Side-chain replacements in a nanobody against a Pseudomonas ABM domain protein

A lone tryptophan stood out in the site that this nanobody (VHH) was modelled against, on an ABM domain-containing protein from Pseudomonas. It sat on a helix, in a surface where helices and strands presented aromatic and aliphatic side chains alongside polar and charged ones.

Target sequence: MLMQTHITVLDAPPGRCEELGGYLRDLLEPVRGLEGCVAFELHRDRQRWQLLGSWRSNADLDRYFHAPLLQEVLDSAWRSGAIQHLESRAA

Starting nanobody: EVQLVESGGGLVQPGGSLRLSCAASGFAFSYYFMSWVRQAPGKGLEWIGRINPIGTTKYNPSLQSLVTISRDNSKNTLYLQMNSLRAEDTATYYCARGGSENIPDLDYWGQGTTVTVSS

Modelled complex:
């Protein structure tokens, strides 16, 4: 069984790194509760945040991508201006 | 505000190839499924396919051999590669946000780019 790993890298505008972190922390418990989530971690490197997720299958990863709470949190952070850059990829 | 802008349409000979682009802005593009849809003159909308945030695709089975969808998340751009084009592929091509094969569930659309396949 091959796990599907997904990485998101996020940068905030100067001085707003902690604010962005607040949005991202709200994802941890709900996402970890999704079916097929093996791991979901938030890491900080200086002024940059990383979300690292591991999923049992592509279907589970797609369910995460469709999750309303994920879209709501990211849209809120985006609309507030807390996200300057966002990149995501398979690891 | 969400914006999707298609480009790359034009006139192409039968058997030719064409690559369409869709520039996205105003949302976290890297986290959304994206779709391509087309509409031939006088016809209804036809879903072409979708791509998830990490590049996994699903296609309309009738078009699967003719099209390839890709994305560049660093450039917020969606692509549609079309090969071996035929006259019946003449249509307006739209990019749309979302992954649903139920076309009304796609929530934001571009203005479309027109592809004409003619000798």
């Amino acid at each position: 069984m091959l796990m599907q790993t997904h990485i998101t890298v996020l940068d905030a505008p100067p001085g707003r790194c902690e604010e962005l972190g607040g949005y991202l922390r709200d994802l941890l418990e709900p996402v970890r509760g999704l079916e097929g989530c093996v791991a979901f971690e938030l890491h900080r490197d200086r002024q940059r945040w990383q979300l690292l997720g591991s999923w049992r299958s592509n279907a589970d990863l797609d369910r995460y991508f469709h999750a309303p709470l994920l879209q709501e949190v990211l849209d809120s952070a985006w609309r507030s201006g807390a996200i300057q850059h966002l990149e995501s990829r398979a690891a | 505000e969400v914006q999707l802008v298609e480009s790359g349409g034009g006139l192409v000979q039968p058997g030719g190839s064409l690559r369409l682009s869709c520039a996205a802005s105003g949302f976290a593009f890297s986290y959304y499924f994206m779709s391509w849809v087309r509409q031939a003159p006088g016809k209804g909308l036809e879903w072409i396919g979708r791509i998830n945030p990490i590049g996994t695709t699903k296609y309309n089975p009738s078009l699967q051999s003719l099209v390839t969808i890709s994305r560049d998340n660093s450039k917020n751009t969606l692509y549609l590669q079309m090969n071996s084009l035929r006259a019946e592929d003449t249509a307006t091509y739209y990019c749309a946000r979302g992954g649903s094969e139920n076309i009304p569930d796609l929530d934001y659309w571009g203005q479309g780019t027109t592809v004409t396949v003619s000798s």

All structures and outcomes here came from computational prediction of the interface, and none was confirmed by experiment. Residues are numbered sequentially along each chain, without an antibody numbering scheme. The starting binder met the target through CDR1 and CDR2. Each trial made one replacement in the best design so far, called the reference, and was compared with it.

Trial 1 made P53Y in CDR2, where the proline rested against the target's helical Phe65. The design ranked far worse. It could not be placed on the target with confidence, so no contacts were available to explain the result. A tyrosine may have been too large for the space, or the loop may have depended on proline's rigidity.

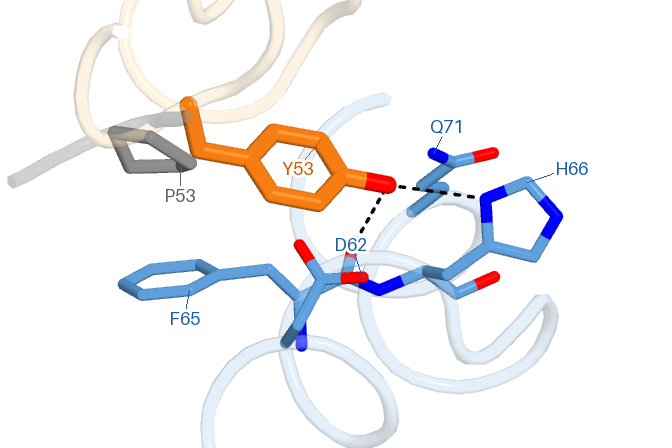
P53Y, with the old side chain in gray, the new one in orange, and target Asp62, Phe65, His66 and Gln71 in blue. In every panel, a dashed line is a polar contact in that particular model; the text counts only contacts that most of the models share.

In trial 2, A28L enlarged a CDR1 alanine that touched the target's Trp78. This ranked better and became the reference. Leu28 kept the tryptophan contact and also reached target Leu74 and Leu86, while binder Ser30 lost a backbone hydrogen bond to target Ser88. The longer nonpolar side chain probably covered this hydrophobic patch more fully than a methyl group could.

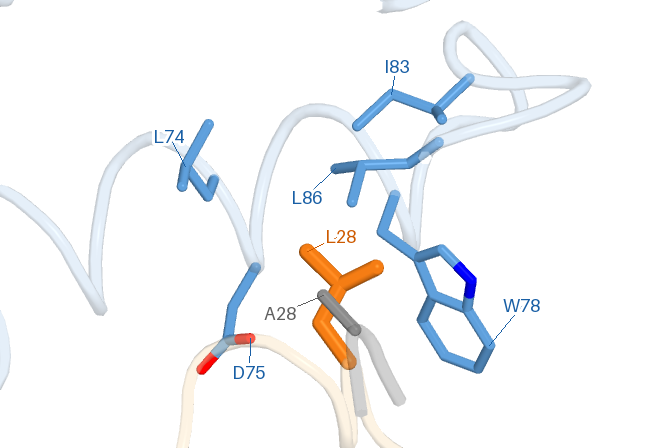
A28L among target Leu74, Asp75, Trp78, Ile83 and Leu86.

Trial 3 introduced N52R at a CDR2 asparagine that was hydrogen-bonded to the target's Asp62. The result ranked far worse, and Asn52 stayed. No reliable binding arrangement emerged. Although arginine can pair with aspartate, its length may have been unsuitable where a short amide already spanned the gap.

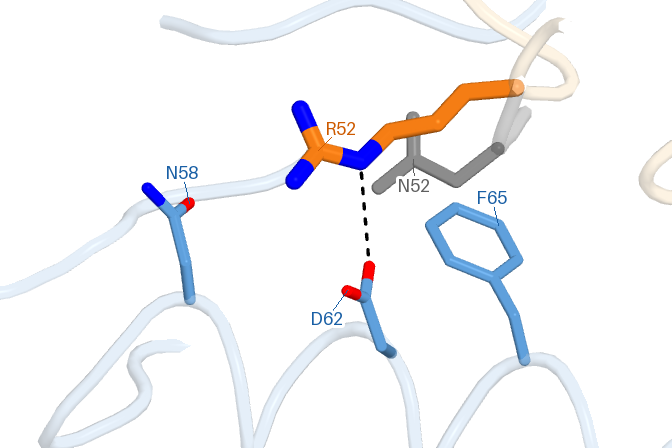
N52R near target Asn58, Asp62 and Phe65.

The replacement in trial 4 was Y32R, in CDR1. The tyrosine lay against the target's Gln71 and formed a hydrogen bond with Asp75 on the same helical surface. Arginine ranked better and was carried forward with Leu28. It still lay against Gln71, now hydrogen-bonded to it as well, and formed a salt bridge with Asp75. A flexible, positively charged donor seemed well matched to this neighbouring amide and carboxylate.

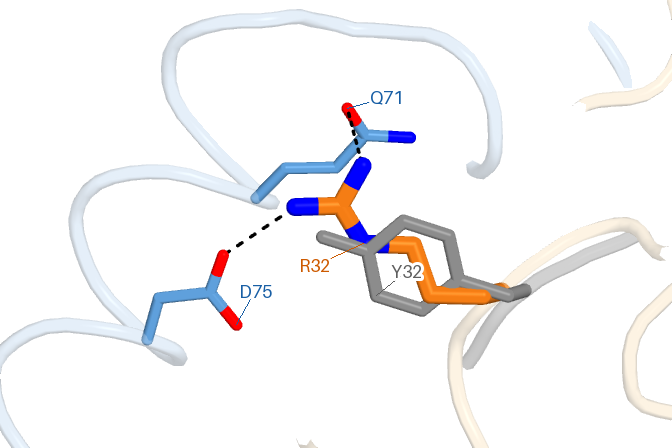
Y32R with target Gln71 and Asp75.

Trial 5 applied P53L to the proline beside target Phe65. It ranked worse, leaving the reference unchanged. Leu53 still touched Phe65, but binder Tyr31 lost its contacts with target Tyr64 and Phe65, including the hydrogen bond to Tyr64. This suggested that a bulkier residue in CDR2 could disturb the seating of CDR1.

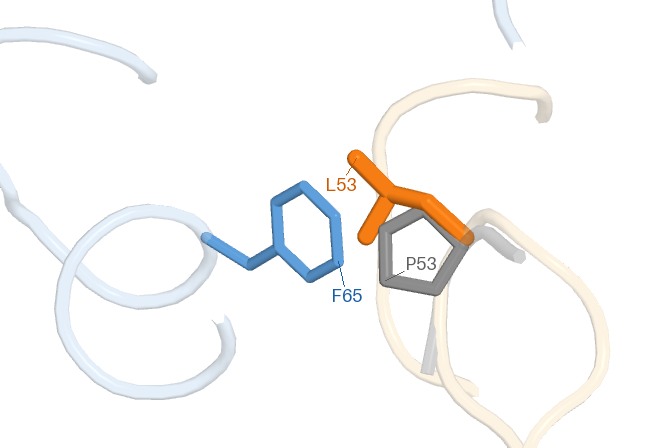
P53L beside target Phe65.

Trial 6 made Y31D in CDR1. The tyrosine contacted target His6, Thr8 and Leu86 on the strands and Tyr64, Phe65, Leu70 and Leu74 on the helices, with hydrogen bonds to Thr8 and Tyr64. The variant ranked far worse and was dropped. Its position on the target was uncertain. A plausible cause was the cost of stripping water from a carboxylate in a largely nonpolar pocket.

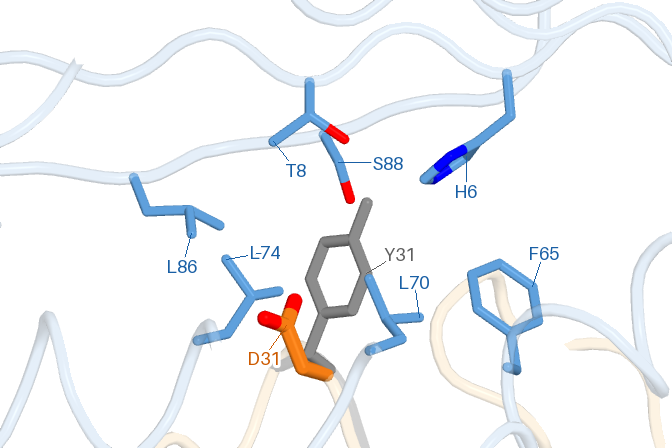
Y31D laid onto the earlier design's pose, with target His6, Thr8, Phe65, Leu70, Leu74, Leu86 and Ser88.

In trial 7, F33Y added a hydroxyl to a CDR1 ring that sat against the target's Asp62, Phe65 and His66. This ranked far worse and was not kept. Tyr33 hydrogen-bonded to Asp62 and still touched His66, but no longer met Phe65. Elsewhere, binder Tyr31 gained a backbone hydrogen bond to target Gln71, and binder Ile54 reached target Leu61. The contacts did not readily explain so large a drop, though accommodating the hydroxyl may have drawn the ring away from Phe65.

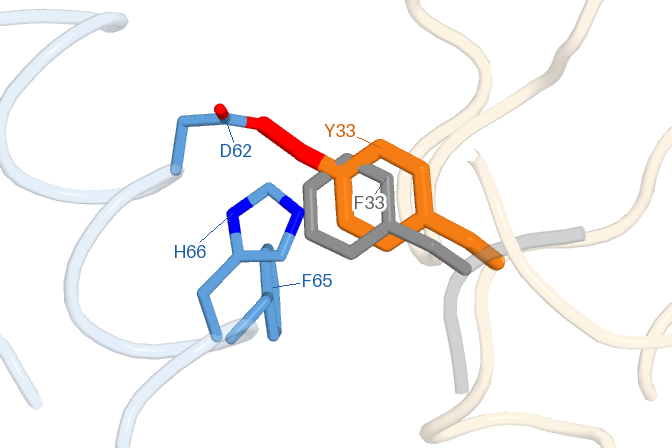
F33Y with target Asp62, Phe65 and His66.

Trial 8, F33M, exchanged the same ring, with its contacts to target Asp62, Phe65 and His66, for a flexible thioether. The design ranked better, and Met33 joined Leu28 and Arg32 in the reference. Methionine retained those partners. Binder Arg50 also gained a salt bridge with target Asp62, and the backbone of Gly99 in CDR3 hydrogen-bonded to target His66. Binder Leu28 and Ile54 lost touch with target Leu74 and Phe65, respectively. The slimmer side chain may have let the surrounding binder residues settle against the helix in a way that neither ring allowed.

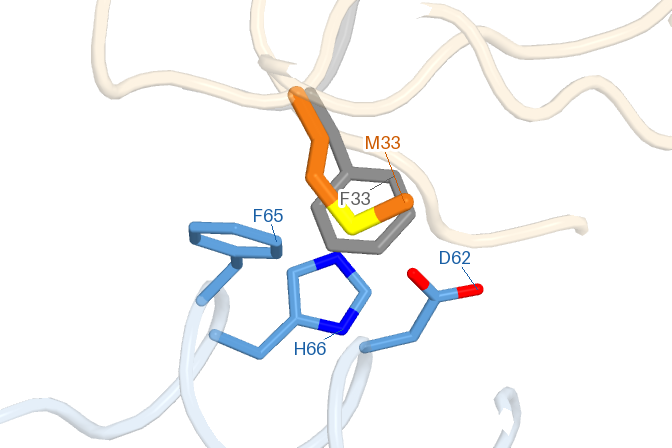
F33M with target Asp62, Phe65 and His66.

With P53Q, trial 9 put a polar side chain where proline met target Phe65. It ranked far worse, so the proline remained. Gln53 touched Phe65, as did binder Ile54, but binder Tyr31 lost its hydrogen bond to target Thr8 and its packing against Tyr64 and Phe65. As with leucine, the disturbance appeared to spread to the adjacent loop.

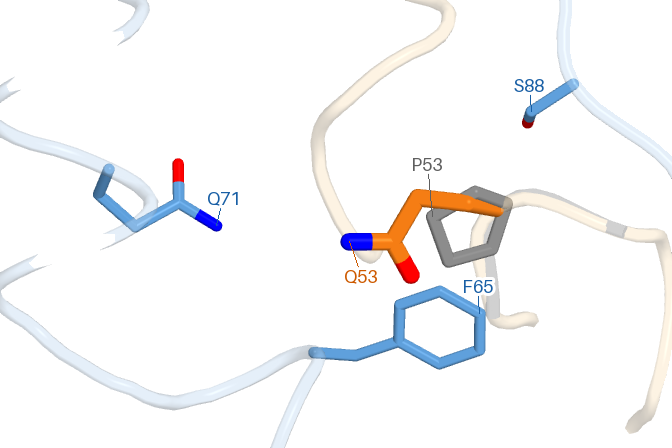
P53Q near target Phe65, Gln71 and Ser88.

Trial 10 introduced S30F at a CDR1 serine that only grazed the target's Leu86. The phenylalanine version ranked far worse and was discarded. Its ring lay along target Leu86, Glu87 and Ser88, and these added contacts did not account for the outcome. Possibly a large hydrophobic group fitted poorly against that partly polar stretch.

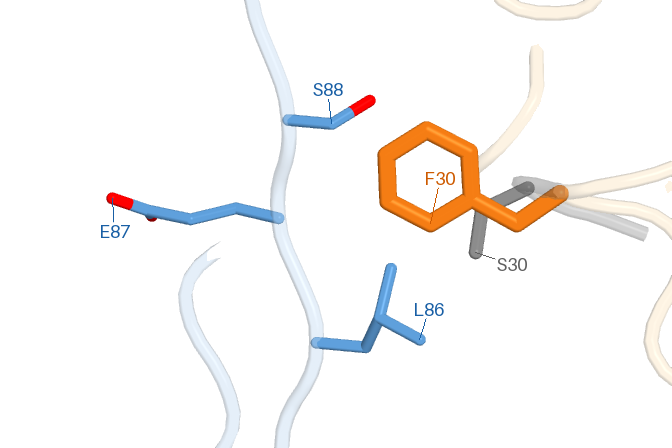
S30F alongside target Leu86, Glu87 and Ser88.

In trial 11, Y31G removed the side chain that occupied the pocket between the target's strands and helices and hydrogen-bonded to Thr8 and Tyr64. The design ranked about the same, and the reference kept Tyr31. Gly31 made a backbone hydrogen bond to target Gln71. Binder Ser30 now pressed against target Leu86 and hydrogen-bonded to its backbone, while binder Ile54 regained target Phe65. These adjustments may have offset the missing ring. The result also implied that the trouble with Y31D had come more from adding aspartate than from losing tyrosine.

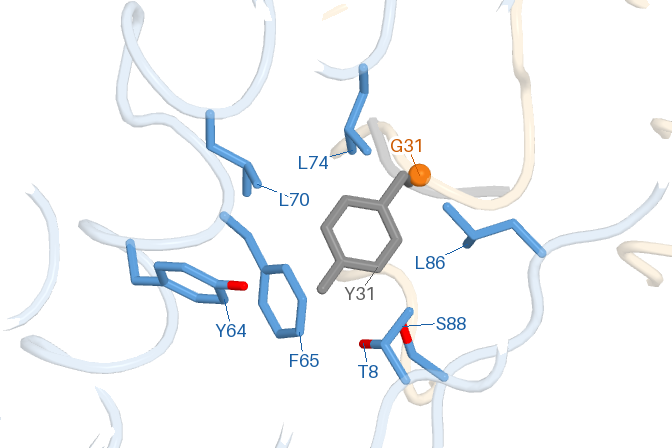
Y31G with target Thr8, Tyr64, Phe65, Leu70, Leu74, Leu86 and Ser88.

Trial 12 made P53F, placing an aromatic ring where the proline touched target Phe65. The ranking was far worse, and the reference stood. As with tyrosine, the prediction gave no dependable placement. The shared result pointed to ring size or the loss of proline, rather than to tyrosine's hydroxyl.

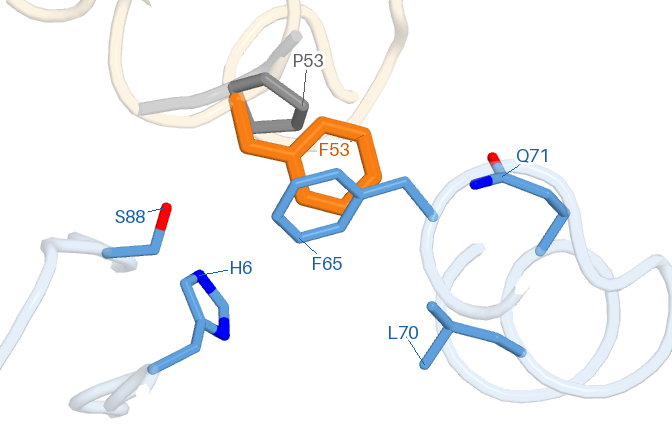
P53F near target His6, Phe65, Leu70, Gln71 and Ser88.

Trial 13 applied R32H to the arginine that packed and hydrogen-bonded with target Gln71 and formed a salt bridge with Asp75. Histidine ranked worse and was not adopted. It kept the packing against Gln71 but neither polar interaction, probably because it is shorter and mostly uncharged at neutral pH.

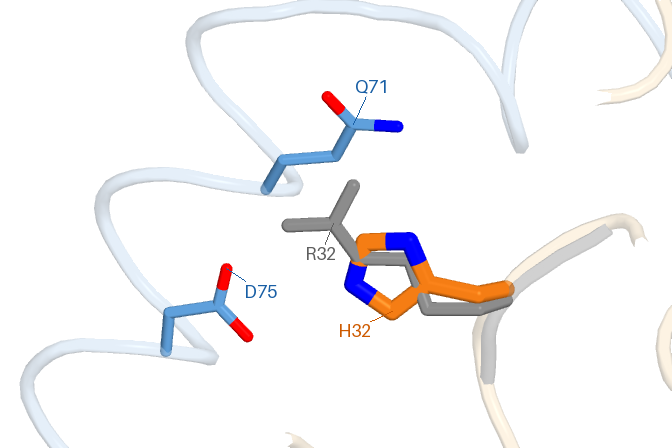
R32H with target Gln71 and Asp75.

In trial 14, P53I substituted a beta-branched residue for the proline lying on target Phe65. This ranked far worse, and Pro53 was retained. Ile53 maintained the Phe65 contact, but binder Tyr31 no longer packed against target Tyr64 or Phe65, and binder Met33 lost target Asp62. Hydrophobic character alone apparently could not stand in for proline's compact shape and constrained backbone.

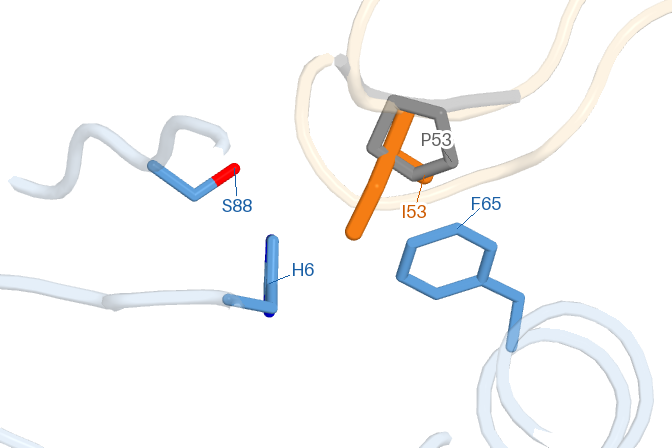
P53I near target His6, Phe65 and Ser88.

Trial 15, L28A, restored the starting alanine at a position where leucine now packed only against the target's Trp78. The design ranked far worse, so Leu28 stayed. Alanine also touched Trp78, and binder Ser30 gained a hydrogen bond to the backbone of target Leu86, so the contact partners alone did not explain the drop. In line with trial 2, leucine probably buried more of the tryptophan's surface.

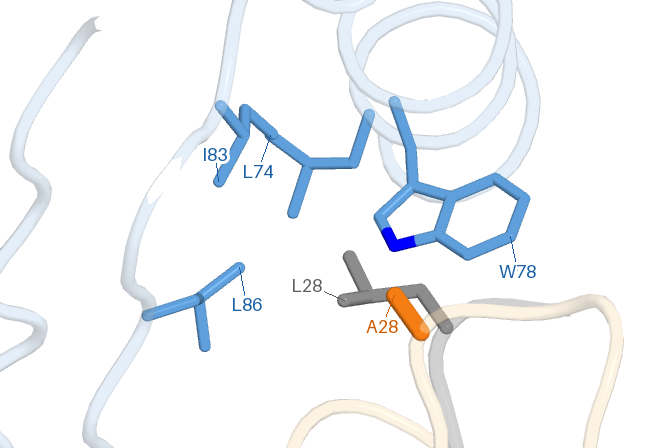
L28A among target Leu74, Trp78, Ile83 and Leu86.

Trial 16, R32Y, returned the starting tyrosine in place of the arginine that engaged target Gln71 and Asp75. It ranked far worse, and Arg32 was kept. Tyr32 touched both residues and hydrogen-bonded to Asp75, but lacked the salt bridge and the hydrogen bond to Gln71. Together with the histidine result, this suggested that charge and polar reach mattered more here than ring packing.

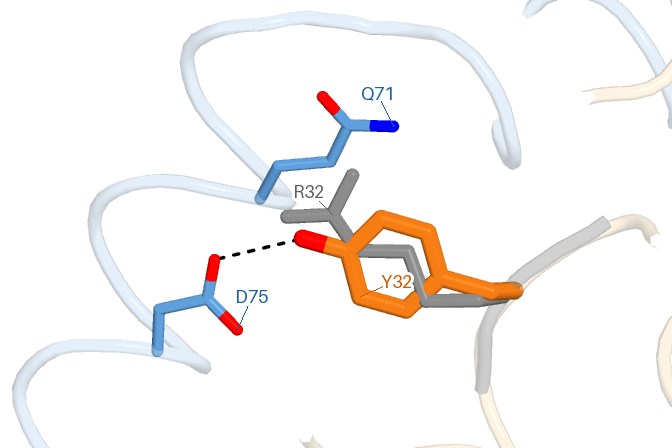
R32Y with target Gln71 and Asp75.

The best design overall was the one from trial 8, A28L+Y32R+F33M. It ranked far better than the starting nanobody, and its interface was predicted with confidence.

Final nanobody: EVQLVESGGGLVQPGGSLRLSCAASGFLFSYRMMSWVRQAPGKGLEWIGRINPIGTTKYNPSLQSLVTISRDNSKNTLYLQMNSLRAEDTATYYCARGGSENIPDLDYWGQGTTVTVSS

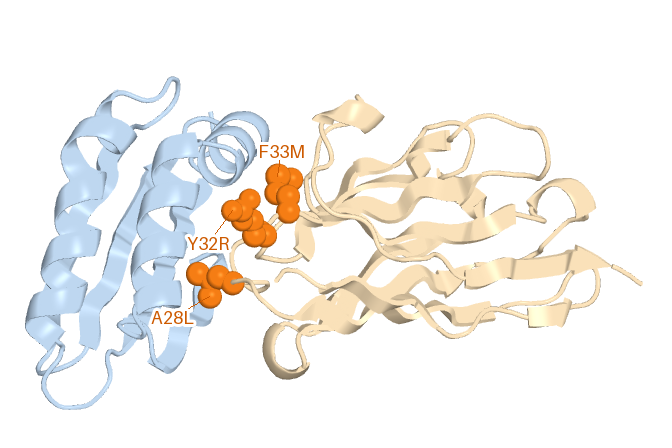
The whole final complex, with the target in pale blue, the binder in pale orange, and the side chains of A28L+Y32R+F33M as orange spheres.

For this target, the predictions favored a CDR1 with leucine at position 28 to cover the target's Trp78, a long positive side chain at 32 to engage its Gln71 and Asp75, and a flexible nonpolar one at 33 against its Asp62, Phe65 and His66. With methionine there, binder Arg50 and Gly99 added polar links to the same helix. In CDR2 they favored compact Pro53 on target Phe65 over every alternative tried, and the short amide of Asn52 over arginine beside target Asp62. Binder Tyr31 filled the pocket between strands and helices, although glycine did about as well, so its extensive contacts did not make it indispensable. The predictions argued against aspartate at binder position 31, a bulky ring at 30, alanine at 28, aromatic side chains at 32 or 33, and larger residues at 53.